The target was antibiotic biosynthesis monooxygenase from Pseudomonadota.

Target sequence: MSITYVIGFQVRPQQFERFRSLLDGVLDAMRHEPMFVSATLHRAPEDPCRLMLHETWADHQDVLDVQLKRPYRTAWHEALEEVLEGPRKIEVWEPLRSDGRGAFDLVAKSPPTSEASFQHQTNASA

Starting antibody Fv, with heavy chain (HC) and light chain (LC) each numbered sequentially: VH: EVQLQQSGAELVKPGASVKISCKASGYNFTDYRTNWVKQSRGKSLEWIGYIRPKNGKTNYNQRFKGKATLTVDKSSSTAYIQLNSLTSEDSAVYYCARSDVLGPGAMDYWGQGTSVTVSS VL: DIVMTQTTSSLSASLGDRVTISCRASQDVFFFLNWYQQKPDGTVKLLLYYIDRRASGVPSRFSGSGSGTDYSLTISNLEPEDIATYYCQQSYWPPYTFGGGTKLEIK

This is the structural model for those sequences.
Amino acid sequence: MSITYVIGFQVRPQQFERFRSLLDGVLDAMRHEPMFVSATLHRAPEDPCRLMLHETWADHQDVLDVQLKRPYRTAWHEALEEVLEGPRKIEVWEPLRSDGRGAFDLVAKSPPTSEASFQHQTNASA
Amino acid sequence: EVQLQQSGAELVKPGASVKISCKASGYNFTDYRTNWVKQSRGKSLEWIGYIRPKNGKTNYNQRFKGKATLTVDKSSSTAYIQLNSLTSEDSAVYYCARSDVLGPGAMDYWGQGTSVTVSS
Amino acid sequence: DIVMTQTTSSLSASLGDRVTISCRASQDVFFFLNWYQQKPDGTVKLLLYYIDRRASGVPSRFSGSGSGTDYSLTISNLEPEDIATYYCQQSYWPPYTFGGGTKLEIK
Repeated sequence: MSITYVIGFQVRPQQFERFRSLLDGVLDAMRHEPMFVSATLHRAPEDPCRLMLHETWADHQDVLDVQLKRPYRTAWHEALEEVLEGPRKIEVWEPLRSDGRGAFDLVAKSPPTSEASFQHQTNASA
Repeated sequence: EVQLQQSGAELVKPGASVKISCKASGYNFTDYRTNWVKQSRGKSLEWIGYIRPKNGKTNYNQRFKGKATLTVDKSSSTAYIQLNSLTSEDSAVYYCARSDVLGPGAMDYWGQGTSVTVSS
Repeated sequence: DIVMTQTTSSLSASLGDRVTISCRASQDVFFFLNWYQQKPDGTVKLLLYYIDRRASGVPSRFSGSGSGTDYSLTISNLEPEDIATYYCQQSYWPPYTFGGGTKLEIK
């Protein structure tokens, strides 16, 4: 059964580049997983260090038994306590309807220490 | 078979230091965190911290910073906890336990425990 | 710190009974809720992880449930070897805290 995770992050500003690098590494790998459906990384318009990942997988049990154990997640999992101000906020949802019109404009990367826009992708880790 | 073998019981005086060993076998020592857990008589389990043998990196419960120091010897697959400036409040059983960085983060194998008694 | 609370400190039951041990977290810990069994000799073993997944070698009479802040361990058909203290623990965010434990005694 398809499952959606909504994952909130509050990133330590001085750790933002490291957060994005590690998260991009995981996202670049996991997008090729057979059970992967989709992911979109968001940033809060009012807080460049507050991000949200919306991700959908074909099976919740596969996430727990297989995906969370993938070696390419090791550096990301080891760093979470250092790069985040607090625990991830994880919500679990069953998708009822999905529509899309193709690609949308993505926000360009920005430096993590300025008040300017922060953006980056995040990990599906539940 | 995964095993964590701890050093024997310690009887020590207040103000002294003690070092407890935890020898790992049956798995790749550097692939797992080694956690340390305290249990005072008749009380719950209390997480002290972990060490990553791969790079020596530690994460401490704030309550134990300055009290406990975690180290490893990769060549002997052995983790250590050193407890300093001992008081009667440090009398407890101390466990080592491994956990994976990945997955649930549960402590899936434990040592047998080491009793430390601080007597005045 | 995330506080884990087991309000029942001890519990007496008869062989063959079904018992439920409760655990409450001070905030949502999602899937990162584990259970441990500590035998009277001090031996500690992982019993359940991810709320309801049994560790290797754990009998099917042990089951877990819960979500959000409220979690339970259920032991069906109690056997003599189930005399132990049971601890919940969160592995969500450090410090990785344990509940106060529930001591199970069999009459």

Nothing was measured in the lab, so every structure and outcome here is a computed prediction.

## Step 1: HC P104->M

HC P104->M was predicted to yield a binder equivalent to the starting design. This CDR-H3 position had no lasting contact with the target as either proline or methionine, so the flexible, hydrophobic side chain apparently found nothing to grip. The starting sequence remained the working design.

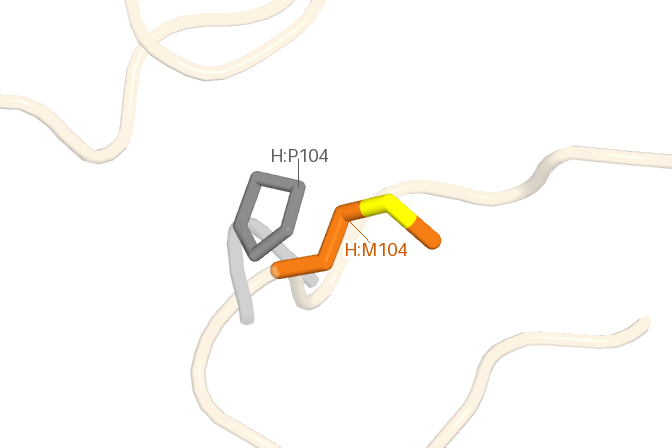
HC P104->M, with the old side chain in gray and the new in orange; target residues, blue in the close-ups, are too distant to appear here. Dashes in these pictures mark polar contacts in a single prediction; a bond that most other predictions lack is treated as absent in the text.

## Step 2: HC R33->E

Introducing HC R33->E kept the predicted affinity about level. The CDR-H1 arginine had only grazed target H77, E78 and E81, and glutamate made no consistent contact. Reversing a charge near two acidic residues might have been costly, but this side chain was probably too peripheral to matter. It was not kept.

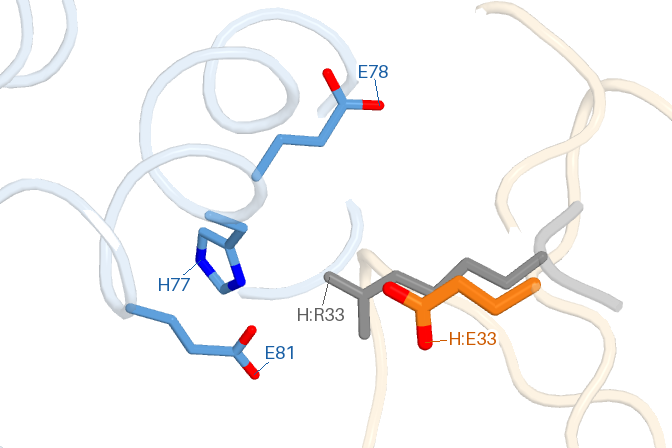
HC R33->E with target H77, E78 and E81.

## Step 3: LC F32->I

In silico, LC F32->I lowered affinity for the target. The CDR-L1 phenylalanine had lightly touched target R88 and I90, which the shorter isoleucine no longer reached. Elsewhere, HC Y50 lost its hydrogen bond to target E81 and HC L102 left target H77, despite new packing on target R70 and L68. The ring may have helped seat neighboring loops, so it was retained.

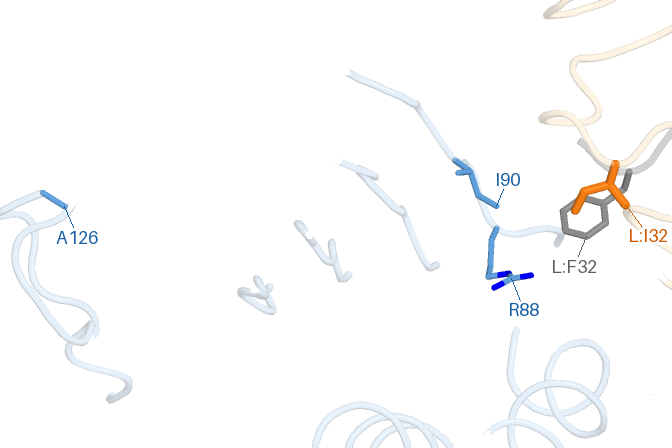
LC F32->I with target R88, I90 and A126.

## Step 4: HC K57->Y

With HC K57->Y, modelled binding appeared unaffected. The CDR-H2 lysine had formed a salt bridge with target E82 while sitting near the like charge of target R18. Tyrosine removed both interactions and packed on E82 instead, so the losses and gains plausibly cancelled. The working design kept its lysine.

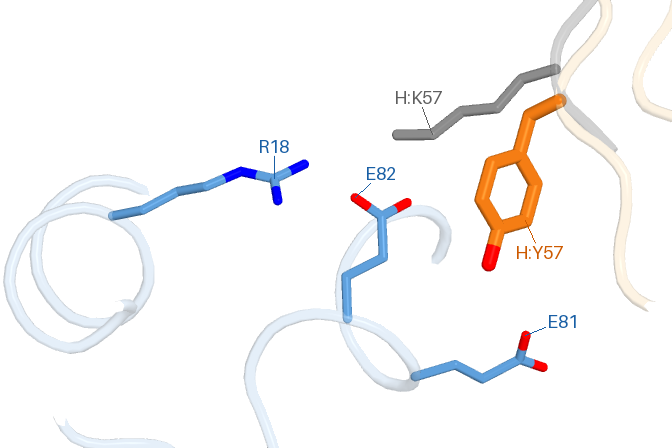
HC K57->Y with target R18, E81 and E82.

## Step 5: HC L102->T

HC L102->T yielded a looser binder in the prediction. In CDR-H3, leucine had rested against target K69, R73, T74 and H77 along a helical stretch. Threonine kept the last three but lost K69. Even charged residues offer nonpolar stems to pack against, and the smaller, more polar threonine probably covered this surface less well. The substitution was dropped.

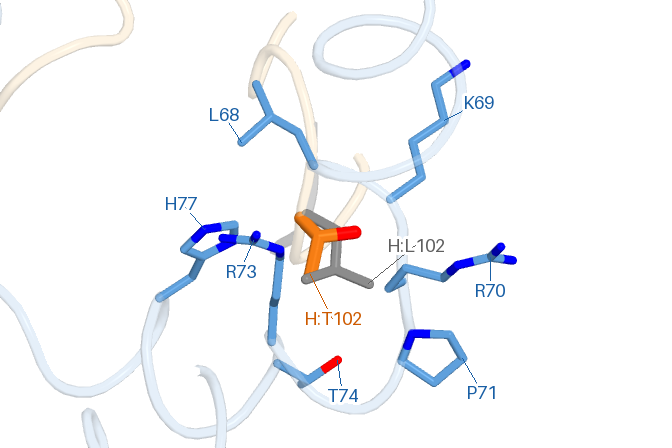
HC L102->T with target residues including K69, R73, T74 and H77.

## Step 6: LC R53->Q

Introducing LC R53->Q left the computed affinity much as it was. The CDR-L2 arginine had made a hydrogen bond to target Q61 and a salt bridge with target D65. Glutamine preserved only the hydrogen bond, while LC Y50 gained packing on target L68. The salt bridge seemed dispensable, but the working design stayed unchanged.

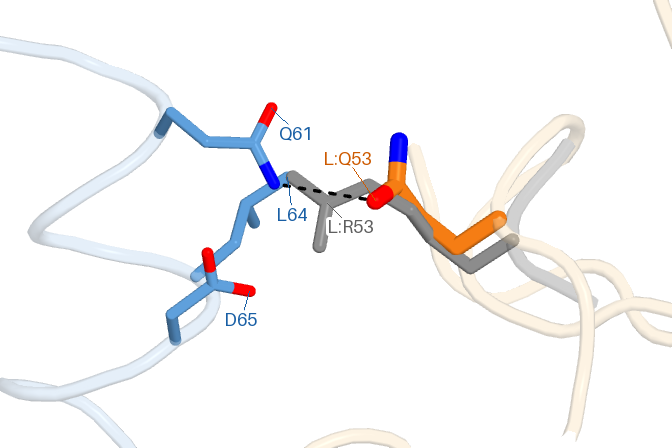
LC R53->Q with target Q61, L64 and D65.

## Step 7: LC F31->I

In silico, LC F31->I raised affinity for the target. Phenylalanine at this CDR-L1 position had packed against target H60 and V92, whereas isoleucine only brushed target L64 and L68. Its neighbor LC F30 shifted from target K89 to V92. The smaller side chain may have let the loop settle differently, though the contacts did not clearly explain the gain. This variant became the working design.

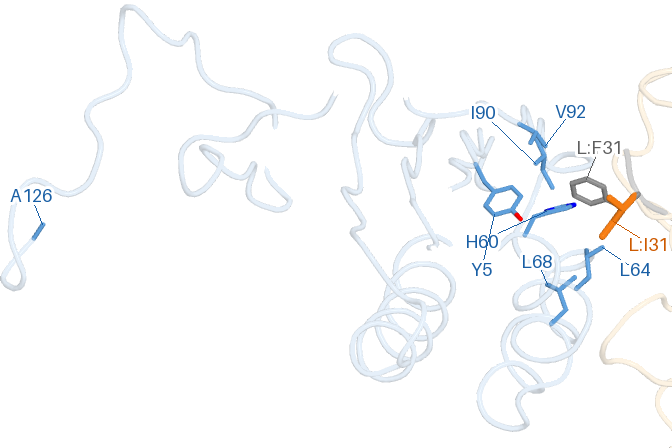
LC F31->I with target residues including H60, L64, L68 and V92.

## Step 8: LC D28->E + F30->L + W93->E

In the presence of LC D28->E + F30->L + W93->E, predicted binding appeared greatly diminished. The variant could not be placed reliably on the target, leaving only the old contacts to interpret. In CDR-L1, LC D28 had made no stable contact, while LC F30 had packed on target Y5, I90 and V92. In CDR-L3, LC W93 had covered target L80, E81, L84, G86 and P87.

Glutamate would put a negative charge on that largely nonpolar patch, beside target E81. The three effects could not be separated, however, and none of the substitutions was kept.

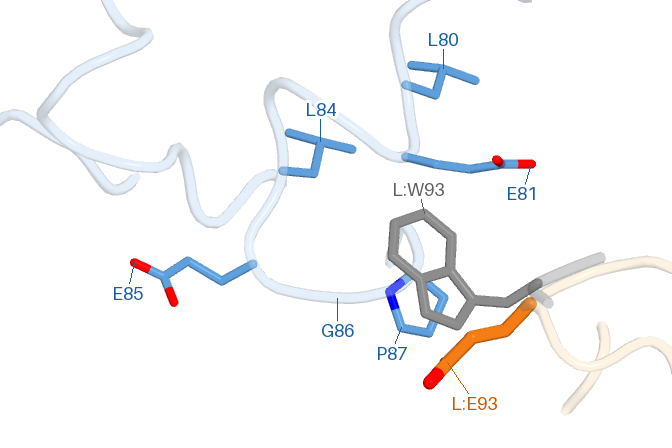
LC W93->E, laid onto the earlier design's pose, with target L80, E81, L84, E85, G86 and P87.

## Step 9: LC D52->S

LC D52->S was expected to give a binder on a par with the working design. Neither aspartate nor serine engaged the target from this CDR-L2 position, which likely explained why removing the charge mattered so little. The aspartate stayed.

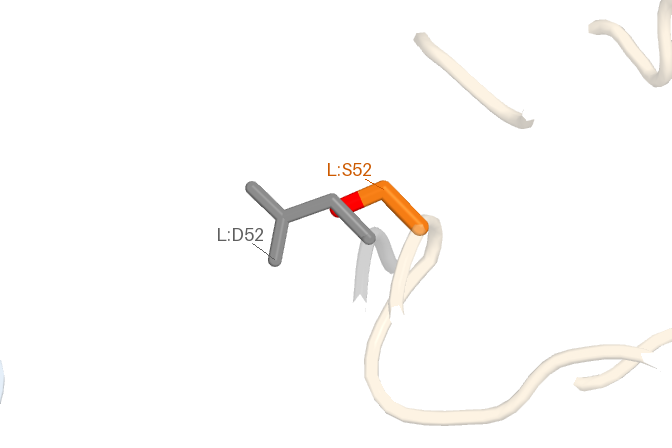
LC D52->S, with no target residue near enough to be drawn.

## Step 10: HC R52->I + LC Y92->W + LC W93->F

Introducing HC R52->I + LC Y92->W + LC W93->F sharply lowered the predicted affinity. No trustworthy model of the complex emerged. Beforehand, HC R52 in CDR-H2 had packed against target E78 and formed a salt bridge with it. LC Y92 in CDR-L3 had lain on target P87 and hydrogen-bonded to the backbone of target R88, next to the patch under LC W93.

Isoleucine could not pair with an acid, and the two aromatic swaps would reshape CDR-L3. Any of these could have contributed, and the set was discarded.

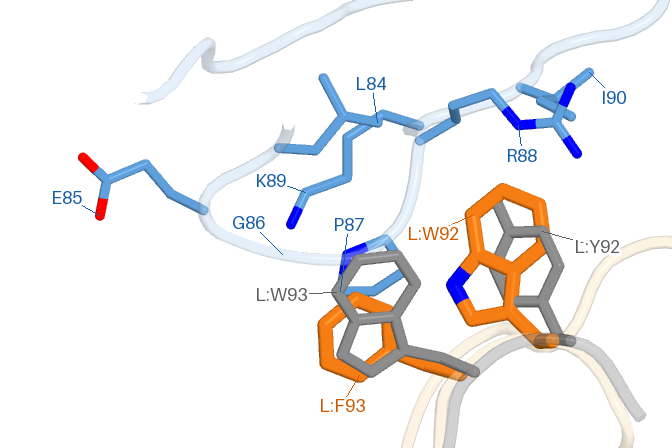
LC W93->F and LC Y92->W, laid onto the earlier design's pose, with target L84 through I90.

## Step 11: LC W93->R

In silico, LC W93->R greatly reduced affinity. The binding arrangement was again too uncertain to read, this time after a single substitution. Tryptophan had spread its flat rings over target L80, E81, L84, G86 and P87, where a helix runs into a loop. Arginine is large and could in principle pair with the nearby glutamates, so the result suggested that this patch needed a broad hydrophobic face more than a complementary charge. The tryptophan was retained.

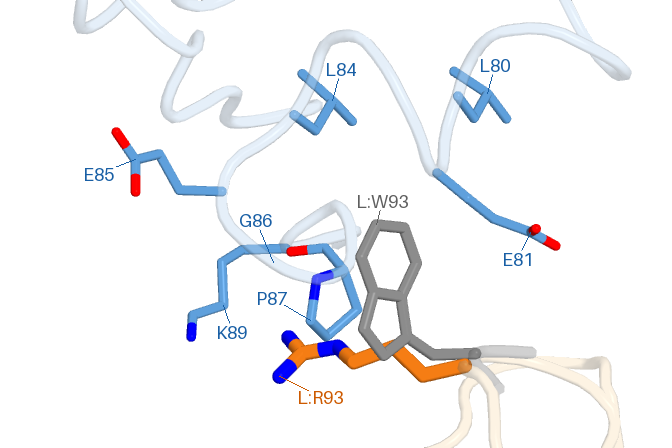
LC W93->R, laid onto the earlier design's pose, with target residues including L80, E81, L84 and P87.

## Step 12: LC F30->Y + I31->F + Y92->S

With LC F30->Y + I31->F + Y92->S, modelled binding appeared enhanced. LC Y30 packed on target K89 and I90, where phenylalanine had contacted Y5, I90 and V92. The restored LC F31 lay on target I90 and V92, replacing isoleucine's faint contacts with L64 and L68. LC S92 gave up tyrosine's hydrogen bond to the target R88 backbone and only skimmed target P87. Elsewhere, LC F32 gained packing on target I90, HC V101 gained a backbone hydrogen bond to target H77, and LC W93 lost target L80.

Three aromatic rings now gathered around target I90, perhaps helped by the room that serine freed, though no single substitution could be credited. All three were carried forward, undoing step 7 and suggesting that the preference at LC 31 depended on its neighbors.

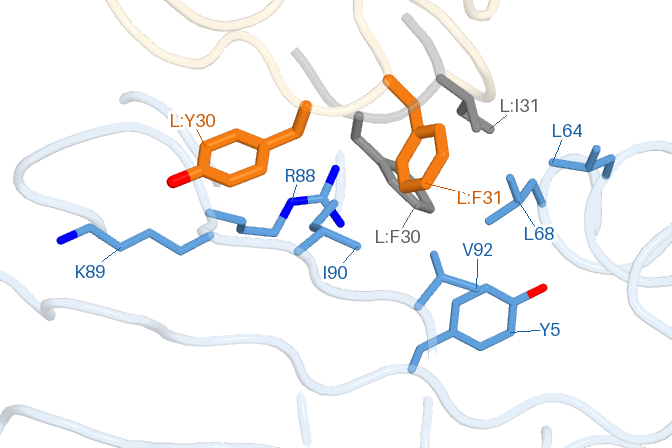
LC F30->Y and LC I31->F with target residues including K89, I90 and V92.

## Step 13: HC P104->Q

HC P104->Q yielded a binder predicted to match the working design. Unlike proline, glutamine reached the target, hydrogen-bonding to H77, and LC Y30 added packing on target R88. However, HC V101 lost its backbone hydrogen bond to H77, so one bond may simply have replaced another. The substitution was not adopted.

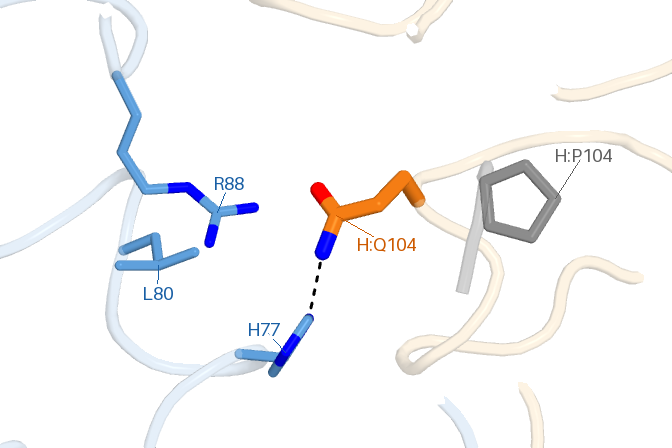
HC P104->Q with target H77, L80 and R88.

## Step 14: HC N59->S

Introducing HC N59->S roughly maintained the computed affinity. Both asparagine and serine hydrogen-bonded to target E81 from CDR-H2, so either small donor seemed to serve. HC V101 lost its packing on target H77 without evident cost. The working design kept asparagine.

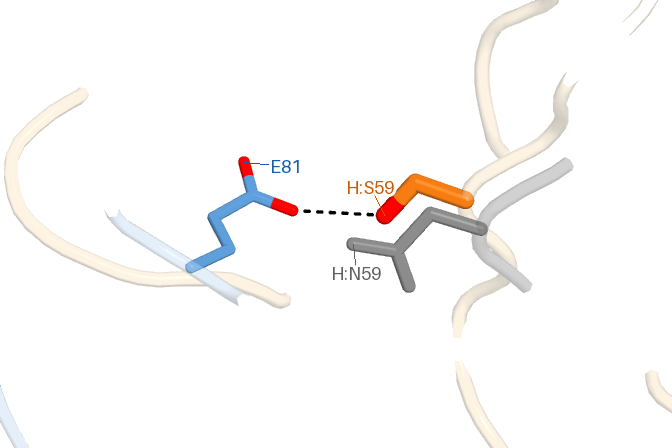
HC N59->S with target E81.

## Step 15: LC R53->Q

In silico, LC R53->Q raised affinity over the working design. Here arginine had packed on target L64 and formed a salt bridge with target D65, but had no hydrogen bond to target Q61. Glutamine kept the packing and traded the salt bridge for that hydrogen bond, while LC Y30 gained contact with target R88.

The same substitution had been neutral in step 6, when arginine already bonded to Q61. The benefit therefore plausibly came from regaining that bond in the altered setting. The substitution was carried forward.

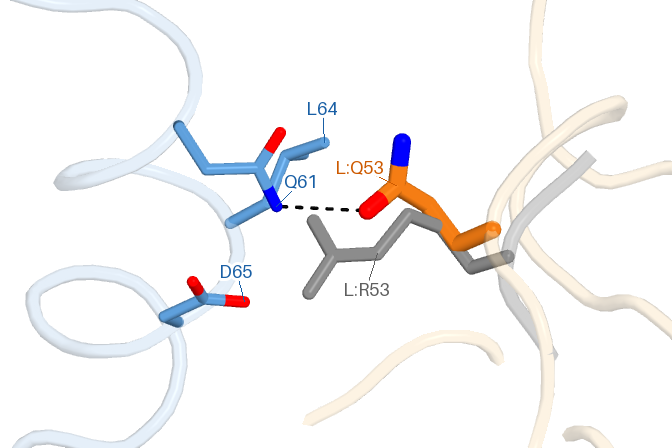
LC R53->Q with target Q61, L64 and D65.

## Step 16: LC P94->A

In the presence of LC P94->A, predicted binding appeared essentially unchanged. The CDR-L3 proline had packed on target E81, and alanine, which has a free backbone NH, made a backbone hydrogen bond to it instead. Meanwhile HC Y50 lost its hydrogen bond to E81, and HC R52 exchanged a bond to the target E78 backbone for a salt bridge with that residue. These trades seemed to balance, and proline stayed.

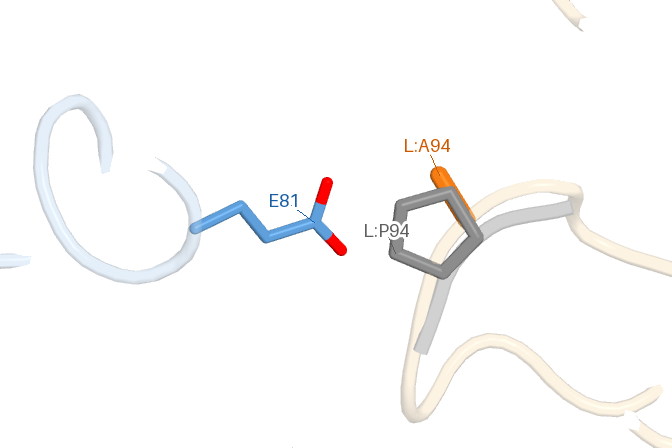
LC P94->A with target E81.

## The resulting design

The best design came from step 15 and differed from the start by LC F30->Y + R53->Q + Y92->S. It was predicted to bind far better than the starting antibody, with a confidently modelled interface.

Final sequence: VH: EVQLQQSGAELVKPGASVKISCKASGYNFTDYRTNWVKQSRGKSLEWIGYIRPKNGKTNYNQRFKGKATLTVDKSSSTAYIQLNSLTSEDSAVYYCARSDVLGPGAMDYWGQGTSVTVSS VL: DIVMTQTTSSLSASLGDRVTISCRASQDVYFFLNWYQQKPDGTVKLLLYYIDQRASGVPSRFSGSGSGTDYSLTISNLEPEDIATYYCQQSSWPPYTFGGGTKLEIK

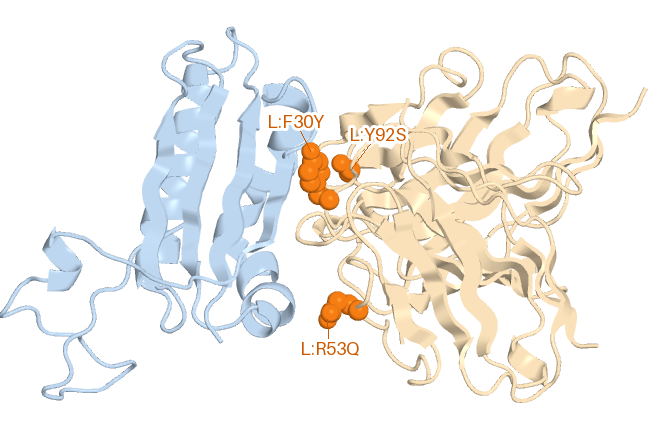
The final complex, with the target in pale blue, the binder in pale orange and side chains differing from the start as orange spheres.

## What the target wants

The predictions favored broad hydrophobic side chains at three places. Tryptophan at LC 93 covered target E81 and the L84 to P87 loop. Aromatics at LC 30, 31 and 32 clustered on target I90, with a small serine accommodated at LC 92. Leucine at HC 102, beside HC V101, packed along the target's helical surface from K69 to H77.

Around these, the models favored hydrogen-bond donors for target E81, supplied by HC Y50, HC N59 and LC Y96, while HC R52 engaged target E78. Near target Q61 and L64, neutral glutamine at LC 53 did at least as well as arginine, with LC Y50 packing alongside. HC 33, 57, 59 and 104 and LC 52 and 94 tolerated the substitutions tried without predicted gain.

The predictions argued most strongly against replacing LC W93: every variant lacking it fared far worse, although only arginine was tested alone. They also disfavored the smaller isoleucine at LC 32 and threonine at HC 102, and gave little reward for a new hydrogen bond that came at the expense of an existing one.